# Fitting a minibinder to an AraC family ligand-binding domain

The surface this binder covers is a hydrophobic patch of strand and helix side chains, bordered by an exposed strand edge and polar loops. It belongs to an AraC family ligand binding domain-containing protein from Bacteroidaceae.

Target sequence: MTRLPRHRVSDISETGIRLRLFSPDNIRETPVNYVHQDDYYIFGFIESGTCNIRIDFKDYELAVNKTALILPGQVHCFTHSDQLSAYLLMIDSVFVEETSQRAFEQYTLTSQLICLSPQQQFSIAAITSSP

The 64-residue binder pairs its third strand with that edge and lays its helix across the patch.

Starting binder: QKKPYIEFEFELDDKYYVARFYKDGDVILFLIDGDKKKKLSKKESVKIFLKAILPDLGFKKLFK

Every structure here, and every gain, loss or tie, is computed rather than measured. Each round mutates the parent, meaning the best binder so far, and is compared with it.

## Val46Met

Val46, on the binder's helix, nestles among target Ile17, Ile91, Phe95 and Val96. How does a longer methionine fare there?

It is predicted to bind far worse, and the model cannot place the binder reliably. The pocket probably fits a compact side chain and lacks room for more.

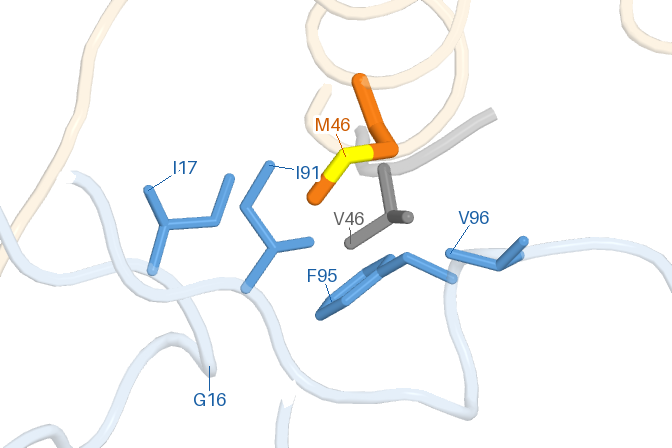
Val46Met, with the old side chain gray, the new one orange, and target Ile17, Ile91, Phe95 and Val96 blue. The close-ups each come from a single predicted structure, whose polar contacts are dashed; the description keeps to bonds found in a majority of the models.

## Lys47Val/Leu50Tyr/Leu62Gln

Binder Lys47 forms a salt bridge with target Glu97, Leu50 meets target Phe43, Ile91, Val96 and Phe104, and Leu62 touches target Ala103. What follows when all three change?

Computed binding goes down, with no dependable complex to inspect. Losing a charge pair, crowding the patch and making a hydrophobic contact polar could each contribute.

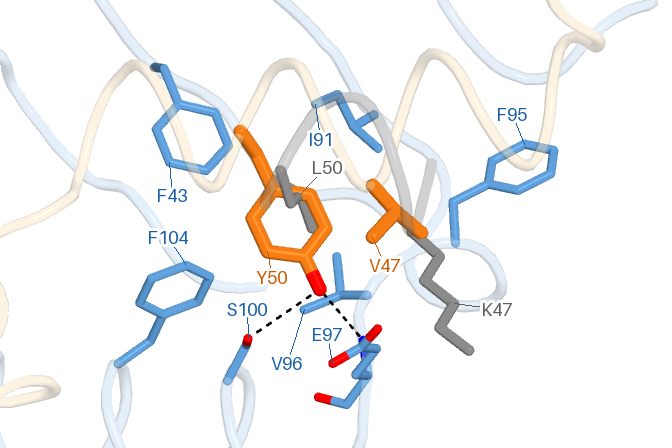
Leu50Tyr and Lys47Val near target Phe43, Ile91, Glu97 and Phe104.

## Phe21Arg

Phe21, on the binder's second strand, rests against target Leu19 and Ile127. What does a charged side chain do here?

The variant is predicted to bind better and becomes the parent. Arg21 still touches Leu19 and adds hydrogen bonds to the backbone of target Ile127, Thr128 and Ser129. Its positive tip likely suits the carbonyls exposed at this helix end.

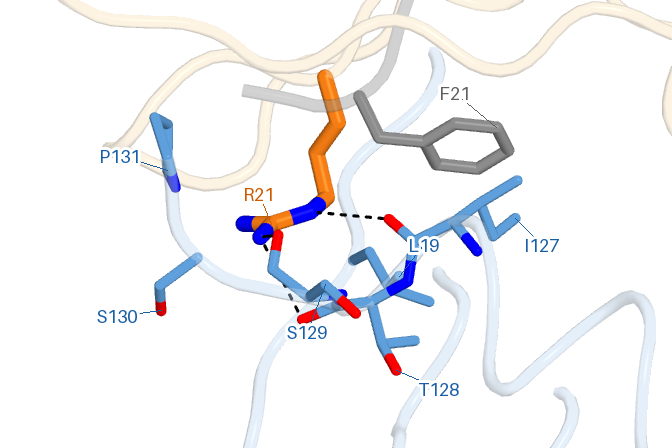
Phe21Arg near target Leu19, Ile127, Thr128 and Ser129.

## Asp24Glu/Lys43Gln/Phe49Asn

Binder Asp24 pairs with target Arg18. On the helix, Lys43 touches target Phe95, and Phe49 covers target Ile17, Leu89 and Ile127. How does this triple mutant rank?

It ranks far lower, and its placement is uncertain. Small, polar asparagine may leave the hydrophobic patch uncovered, though its effect is not isolated.

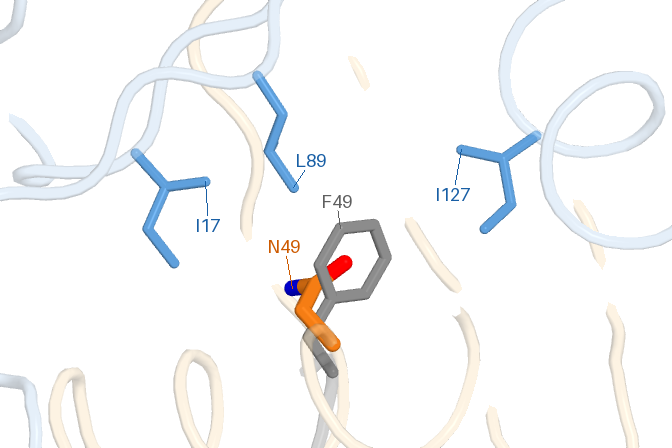
Phe49Asn near target Ile17, Leu89 and Ile127.

## Phe8Met/Asp26Leu/Leu54Met

Binder Phe8 touches target Ala126 and Ile127, and Leu54 meets target Phe43 and Phe104. Binder Asp26 bonds with target Ser13, Arg18 and the Glu14 backbone, close to Glu14's like charge. What do two methionines and a leucine bring?

Computed binding stays about level, so the parent stands. Met8 touches target Ala126 and Pro131, Met54 keeps both aromatic partners, and Leu26 lies against target Glu14, Thr15 and Arg18. Relief from repulsion may offset the lost polar bonds.

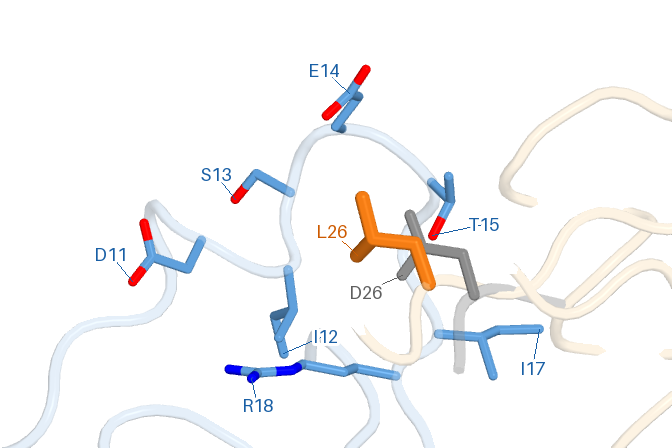
Asp26Leu near target Ser13, Glu14, Thr15 and Arg18.

## Tyr5Trp/Val27Leu/Leu57Ala

Binder Tyr5 grazes target Pro131, Val27 bonds through its backbone to target Thr15 and Ile17, and Leu57 meets target Tyr107 and Ile114. What happens when two grow and one shrinks?

The result is a poorer predicted binder. Leu27 keeps the strand pairing and reaches target Leu19, but Trp5 and Ala57 make no lasting contact, and binder Arg21 loses bonds to target Thr128 and Ser129. These losses plausibly outweigh the gain.

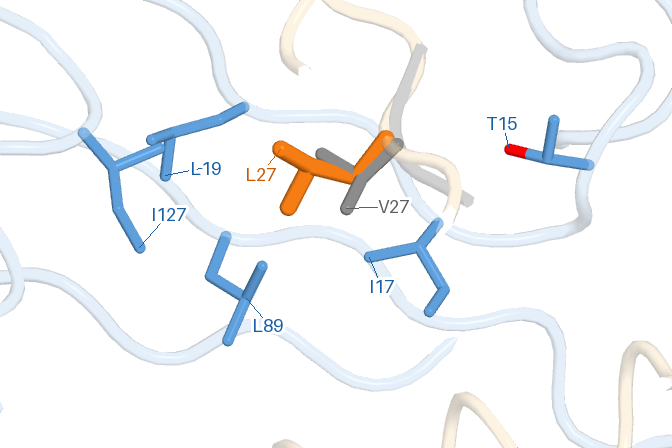
Val27Leu near target Thr15, Ile17 and Leu19.

## Ile6Met/Val46Phe/Phe59His

Binder Ile6 touches target Ser129 and Pro131, Val46 fills its pocket by target Ile91, and Phe59 meets target Ala103 and Phe104. Which way does computed binding move?

It falls steeply, leaving no trustworthy arrangement. As with methionine, crowding at position 46 is a likely cause, although the other mutations may share the blame.

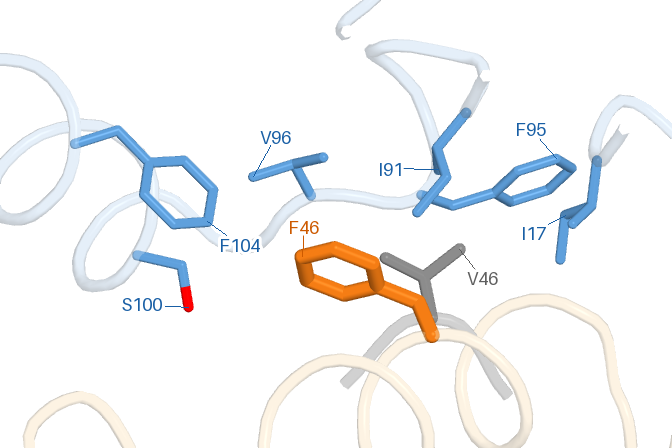
Val46Phe near target Ile17, Ile91, Phe95 and Val96.

## Asp24Ile

Asp24, in a binder loop, holds target Arg18 by a salt bridge and a backbone hydrogen bond. How much does its charge matter?

The variant ranks about the same and is not kept. Ile24 loses the salt bridge but retains the backbone bond, suggesting that this charge pair adds little.

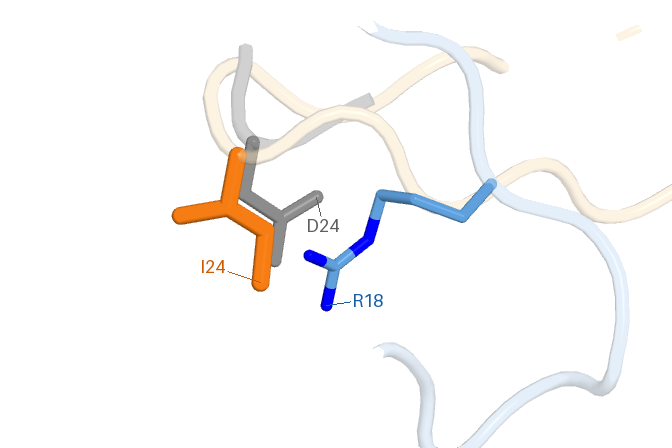
Asp24Ile beside target Arg18.

## Asp26Asn/Val27Ile/Phe49Tyr

Binder Asp26 lies near both Glu14 and Arg18 of the target, Val27 pairs with target Ile17, and Phe49 covers target Ile17, Leu89 and Ile127. What comes of three conservative swaps?

Computed binding goes up, and all three pass into the new parent. Asn26 gives up the salt bridge but hydrogen-bonds to target Ser13, Thr15 and the Glu14 backbone without charge repulsion. Ile27 preserves the pairing, and Tyr49 touches target Ile17, Leu89 and Thr128. A better polar match and fuller packing may both help, but no single mutation can be credited.

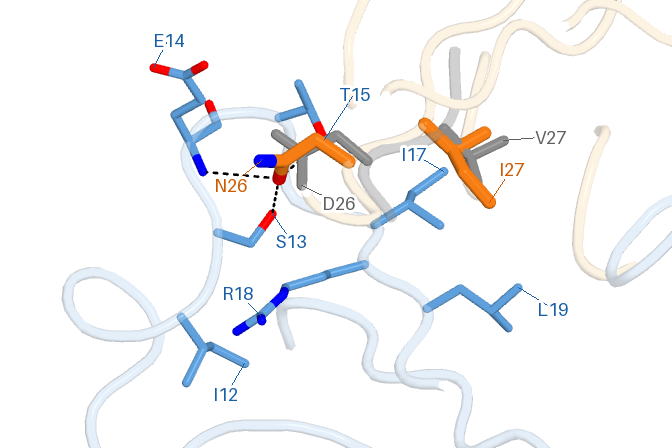
Asp26Asn and Val27Ile near target Ser13, Glu14, Thr15 and Ile17.

## Asp24Ser/Leu29Ile/Phe59Leu

Binder Asp24 bonds through its backbone to target Arg18, Leu29 has no regular target partner, and Phe59 meets target Phe104, Tyr107 and Ile114. How does this set compare?

It is predicted to bind worse. Ser24 keeps the backbone bond, Ile29 stays out of contact, and Leu59 no longer reaches Phe104. Binder Asn26 also loses its bond to target Thr15, so small losses may be adding up.

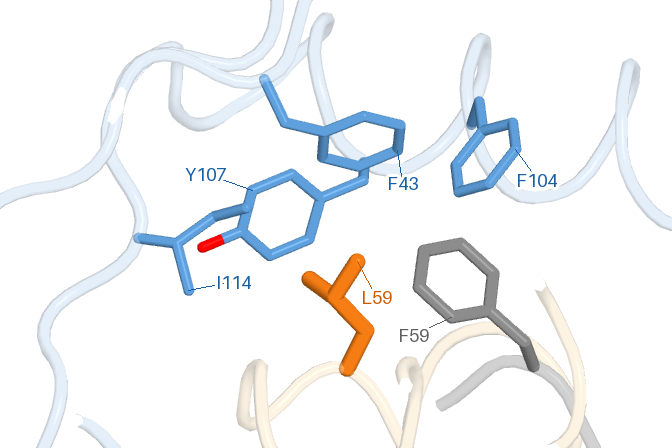
Phe59Leu near target Phe104, Tyr107 and Ile114, with the old binder overlaid on the new pose.

## Asn26Gln/Ile28Val/Ser45Met

Binder Asn26 bonds to the target loop from Ser13 to Thr15, Ile28 touches target Thr15, and Ser45 brushes target Ile17. What does resizing them do?

The variant ranks far lower. Met45 contacts Ile17, but Gln26 only skims the loop, Val28 loses contact, and binder Ile27 loses its backbone hydrogen bonds. Disrupted strand pairing probably explains the drop, whichever mutation causes it.

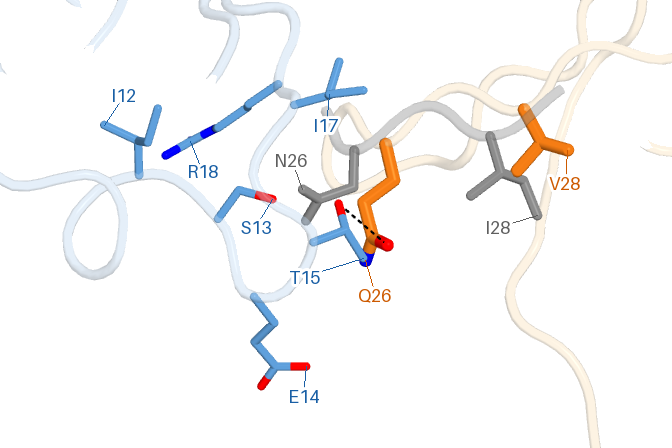
Asn26Gln and Ile28Val near target Ser13, Thr15 and Ile17.

## Arg21Phe

Binder Arg21 now touches target Leu19 and bonds to the backbone of target Ser130. What if the original phenylalanine returns?

This is a far poorer predicted binder, with no settled position on the target. Phenylalanine's side chain cannot donate hydrogen bonds, which supports the idea that arginine anchors this edge.

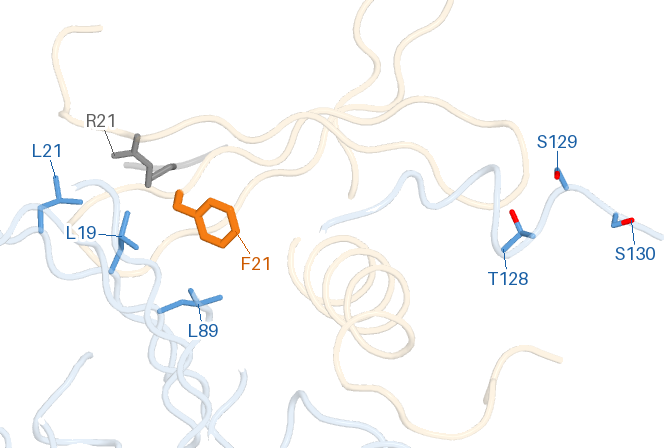
Arg21Phe near target Leu19, Thr128, Ser129 and Ser130.

## Leu50Tyr

Leu50, midway along the binder's helix, sits against target Phe43, Ile91 and Phe104. How does tyrosine do on its own?

Computed binding drops sharply, and the modelled complex is unreliable. A rigid ring with a polar hydroxyl probably fits badly among these nonpolar residues.

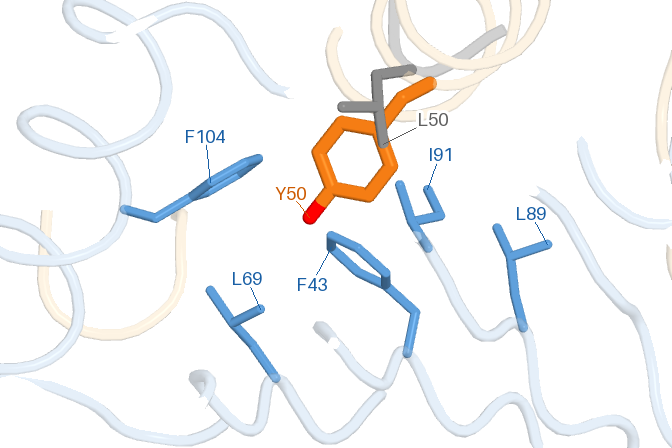
Leu50Tyr near target Phe43, Ile91 and Phe104, with the variant overlaid on the parent's pose.

## Phe8Lys

Phe8, on the binder's first strand, touches target Ser130. What difference does lysine make?

Predicted binding is essentially unchanged, and the parent stays. Lys8 leans on target Ile127, presumably through its hydrocarbon stem, so this rim position seems not to need a ring.

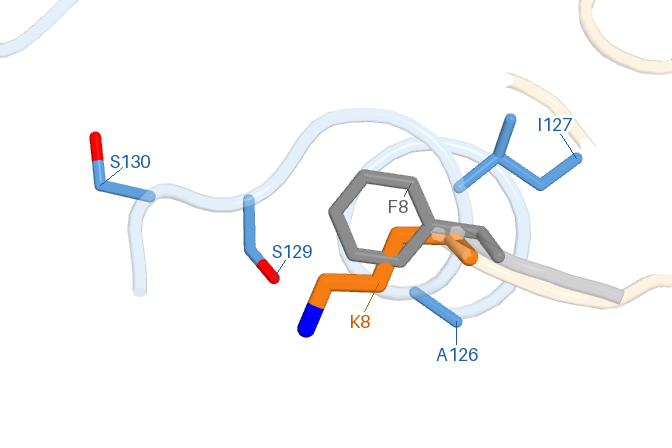
Phe8Lys near target Ala126, Ile127 and Ser130.

## Lys3Thr/Ile53Met/Leu62Phe

Binder Lys3 forms a salt bridge with target Glu14, Ile53 touches target Ile124, and Leu62 meets target Ser100, Ala103 and Phe104. Where does this combination rank?

It ranks lower. Met53 reaches target Phe45, Leu89, Ile127 and Thr128, but Thr3 loses the salt bridge. Phe62 keeps Ala103 and makes a backbone bond to Ser100 while leaving Phe104. Methionine's wider reach apparently does not compensate.

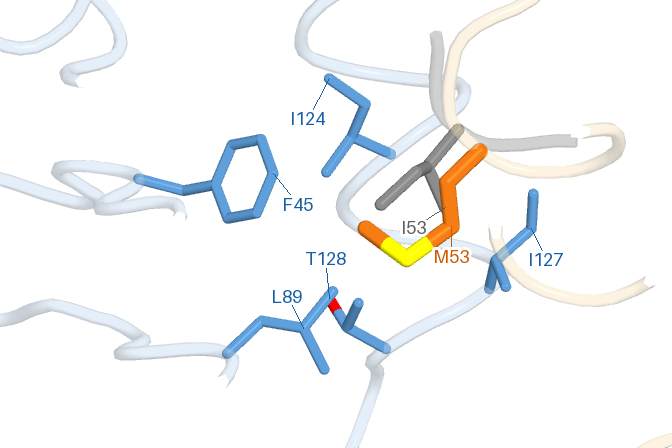
Ile53Met near target Phe45, Leu89, Ile124 and Ile127.

## Lys64Gln

Lys64 ends the binder and has no persistent target contact. Does removing its side-chain charge matter?

Computed binding holds about steady, and the mutation is set aside. Gln64 also stays clear of the target, which likely explains the tie.

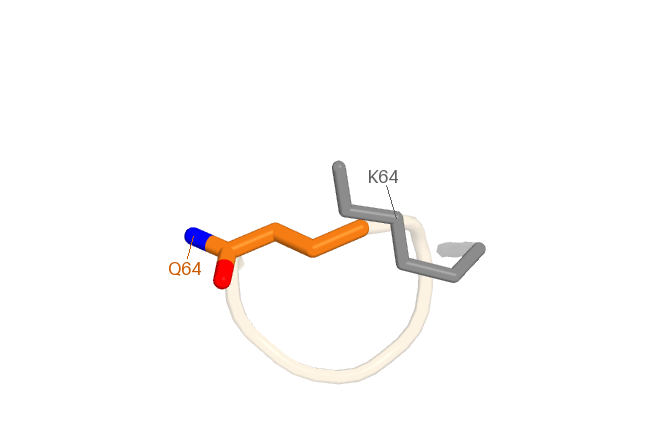
Lys64Gln, with no target residue close enough to draw.

## Asp56Leu

Asp56, near the end of the binder's helix, has no stable partner on the target. What does leucine do in its place?

The variant ranks about level, leaving the parent in place. Leu56 meets target Ser123, Ile124 and Ile127 and bonds through its backbone to target Gln120. Binder Tyr49, Leu50 and Leu62 each lose some contact, perhaps cancelling the gain.

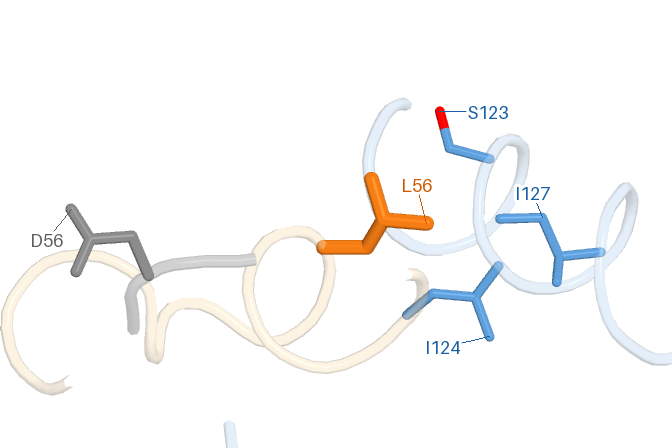
Asp56Leu near target Ser123, Ile124 and Ile127, with the old binder overlaid on the new pose.

## Asp56Leu/Phe59Leu/Lys64Gln

Binder Asp56 and Lys64 lack lasting target contacts, while Phe59 meets target Phe104, Tyr107 and Ile114. What happens when these familiar mutations come together?

The variant is predicted to bind better and becomes the parent. Leu56 again covers target Ser123, Ile124 and Ile127, Leu59 keeps Tyr107 and Ile114, and Gln64 remains free. Binder Leu62 gains target Tyr107, and Arg21 regains its bond to target Ser129. The smaller residue at 59 may let the binder settle around Leu56, but Phe59Leu is never tested alone and also appears in a lower-ranking set, so the credit belongs to the combination.

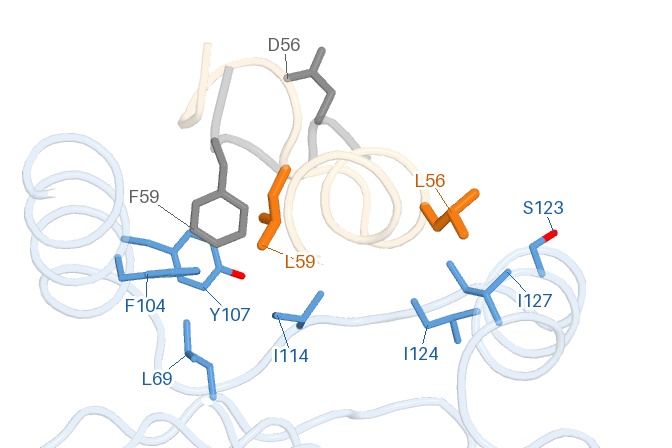
Phe59Leu and Asp56Leu near target Tyr107, Ile114, Ile124 and Ile127.

## Lys42Arg/Leu50His/Leu59Pro

Binder Lys42 touches target Thr15 and Phe95 and bonds to the Glu14 backbone. Leu50 meets target Ile91, Val96 and Phe104, and Leu59 meets target Tyr107 and Ile114. How do arginine, histidine and proline compare?

Computed binding goes far down, and no credible complex emerges. Histidine may bury polar atoms in the patch and proline may distort the loop, though the three effects cannot be separated.

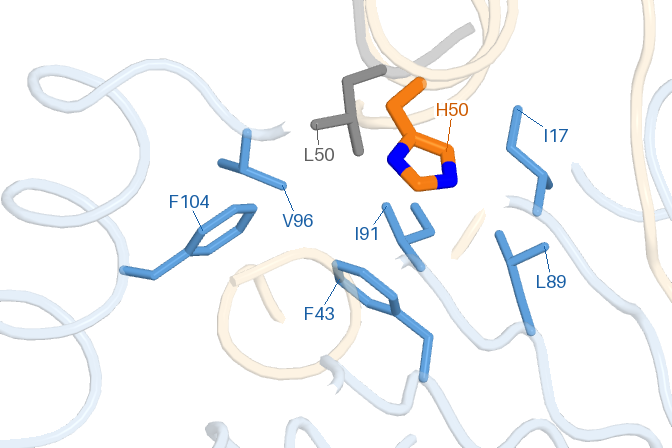
Leu50His near target Ile91, Val96 and Phe104, with the variant overlaid on the parent's pose.

## What the target wants from a binder

The best design carries Phe21Arg/Asp26Asn/Val27Ile/Phe49Tyr/Asp56Leu/Phe59Leu/Lys64Gln and is predicted to bind far better than the start.

Final binder: QKKPYIEFEFELDDKYYVARRYKDGNIILFLIDGDKKKKLSKKESVKIYLKAILPLLGLKKLFQ

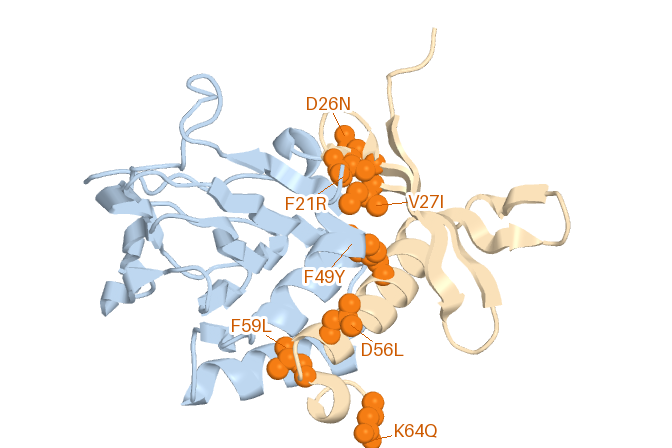
The final complex, with the target pale blue, the binder pale orange and the mutated side chains as orange spheres.

The predictions favor a hydrophobic helix face with closely matched side-chain sizes. On the binder, that means compact valine at 46, an aromatic ring at 49 and leucine at 50, together covering target Ile17, Leu89, Ile91, Val96 and Phe104. Binder leucines at 56, 57, 59 and 62 extend this face, with 56 and 59 favored only in the combination tested.

At the borders, the predictions favor hydrogen bonds. Binder Gly25 and Ile27 pair with the backbone of target Leu19 and Ile17, binder Asn26 offers a short, neutral amide to the loop around target Glu14, and binder Arg21 reaches the backbone of target Thr128 to Ser130. That arginine has the clearest support, having been tested alone in both directions.

Binder positions 8, 24 and 64 tolerate the single mutations tried. The predictions argue against larger residues at 46, polar rings at 50 and anything that breaks the strand pairing. Less certainly, because they appear only alongside other mutations, asparagine at 49 and alanine at 57 are also best avoided.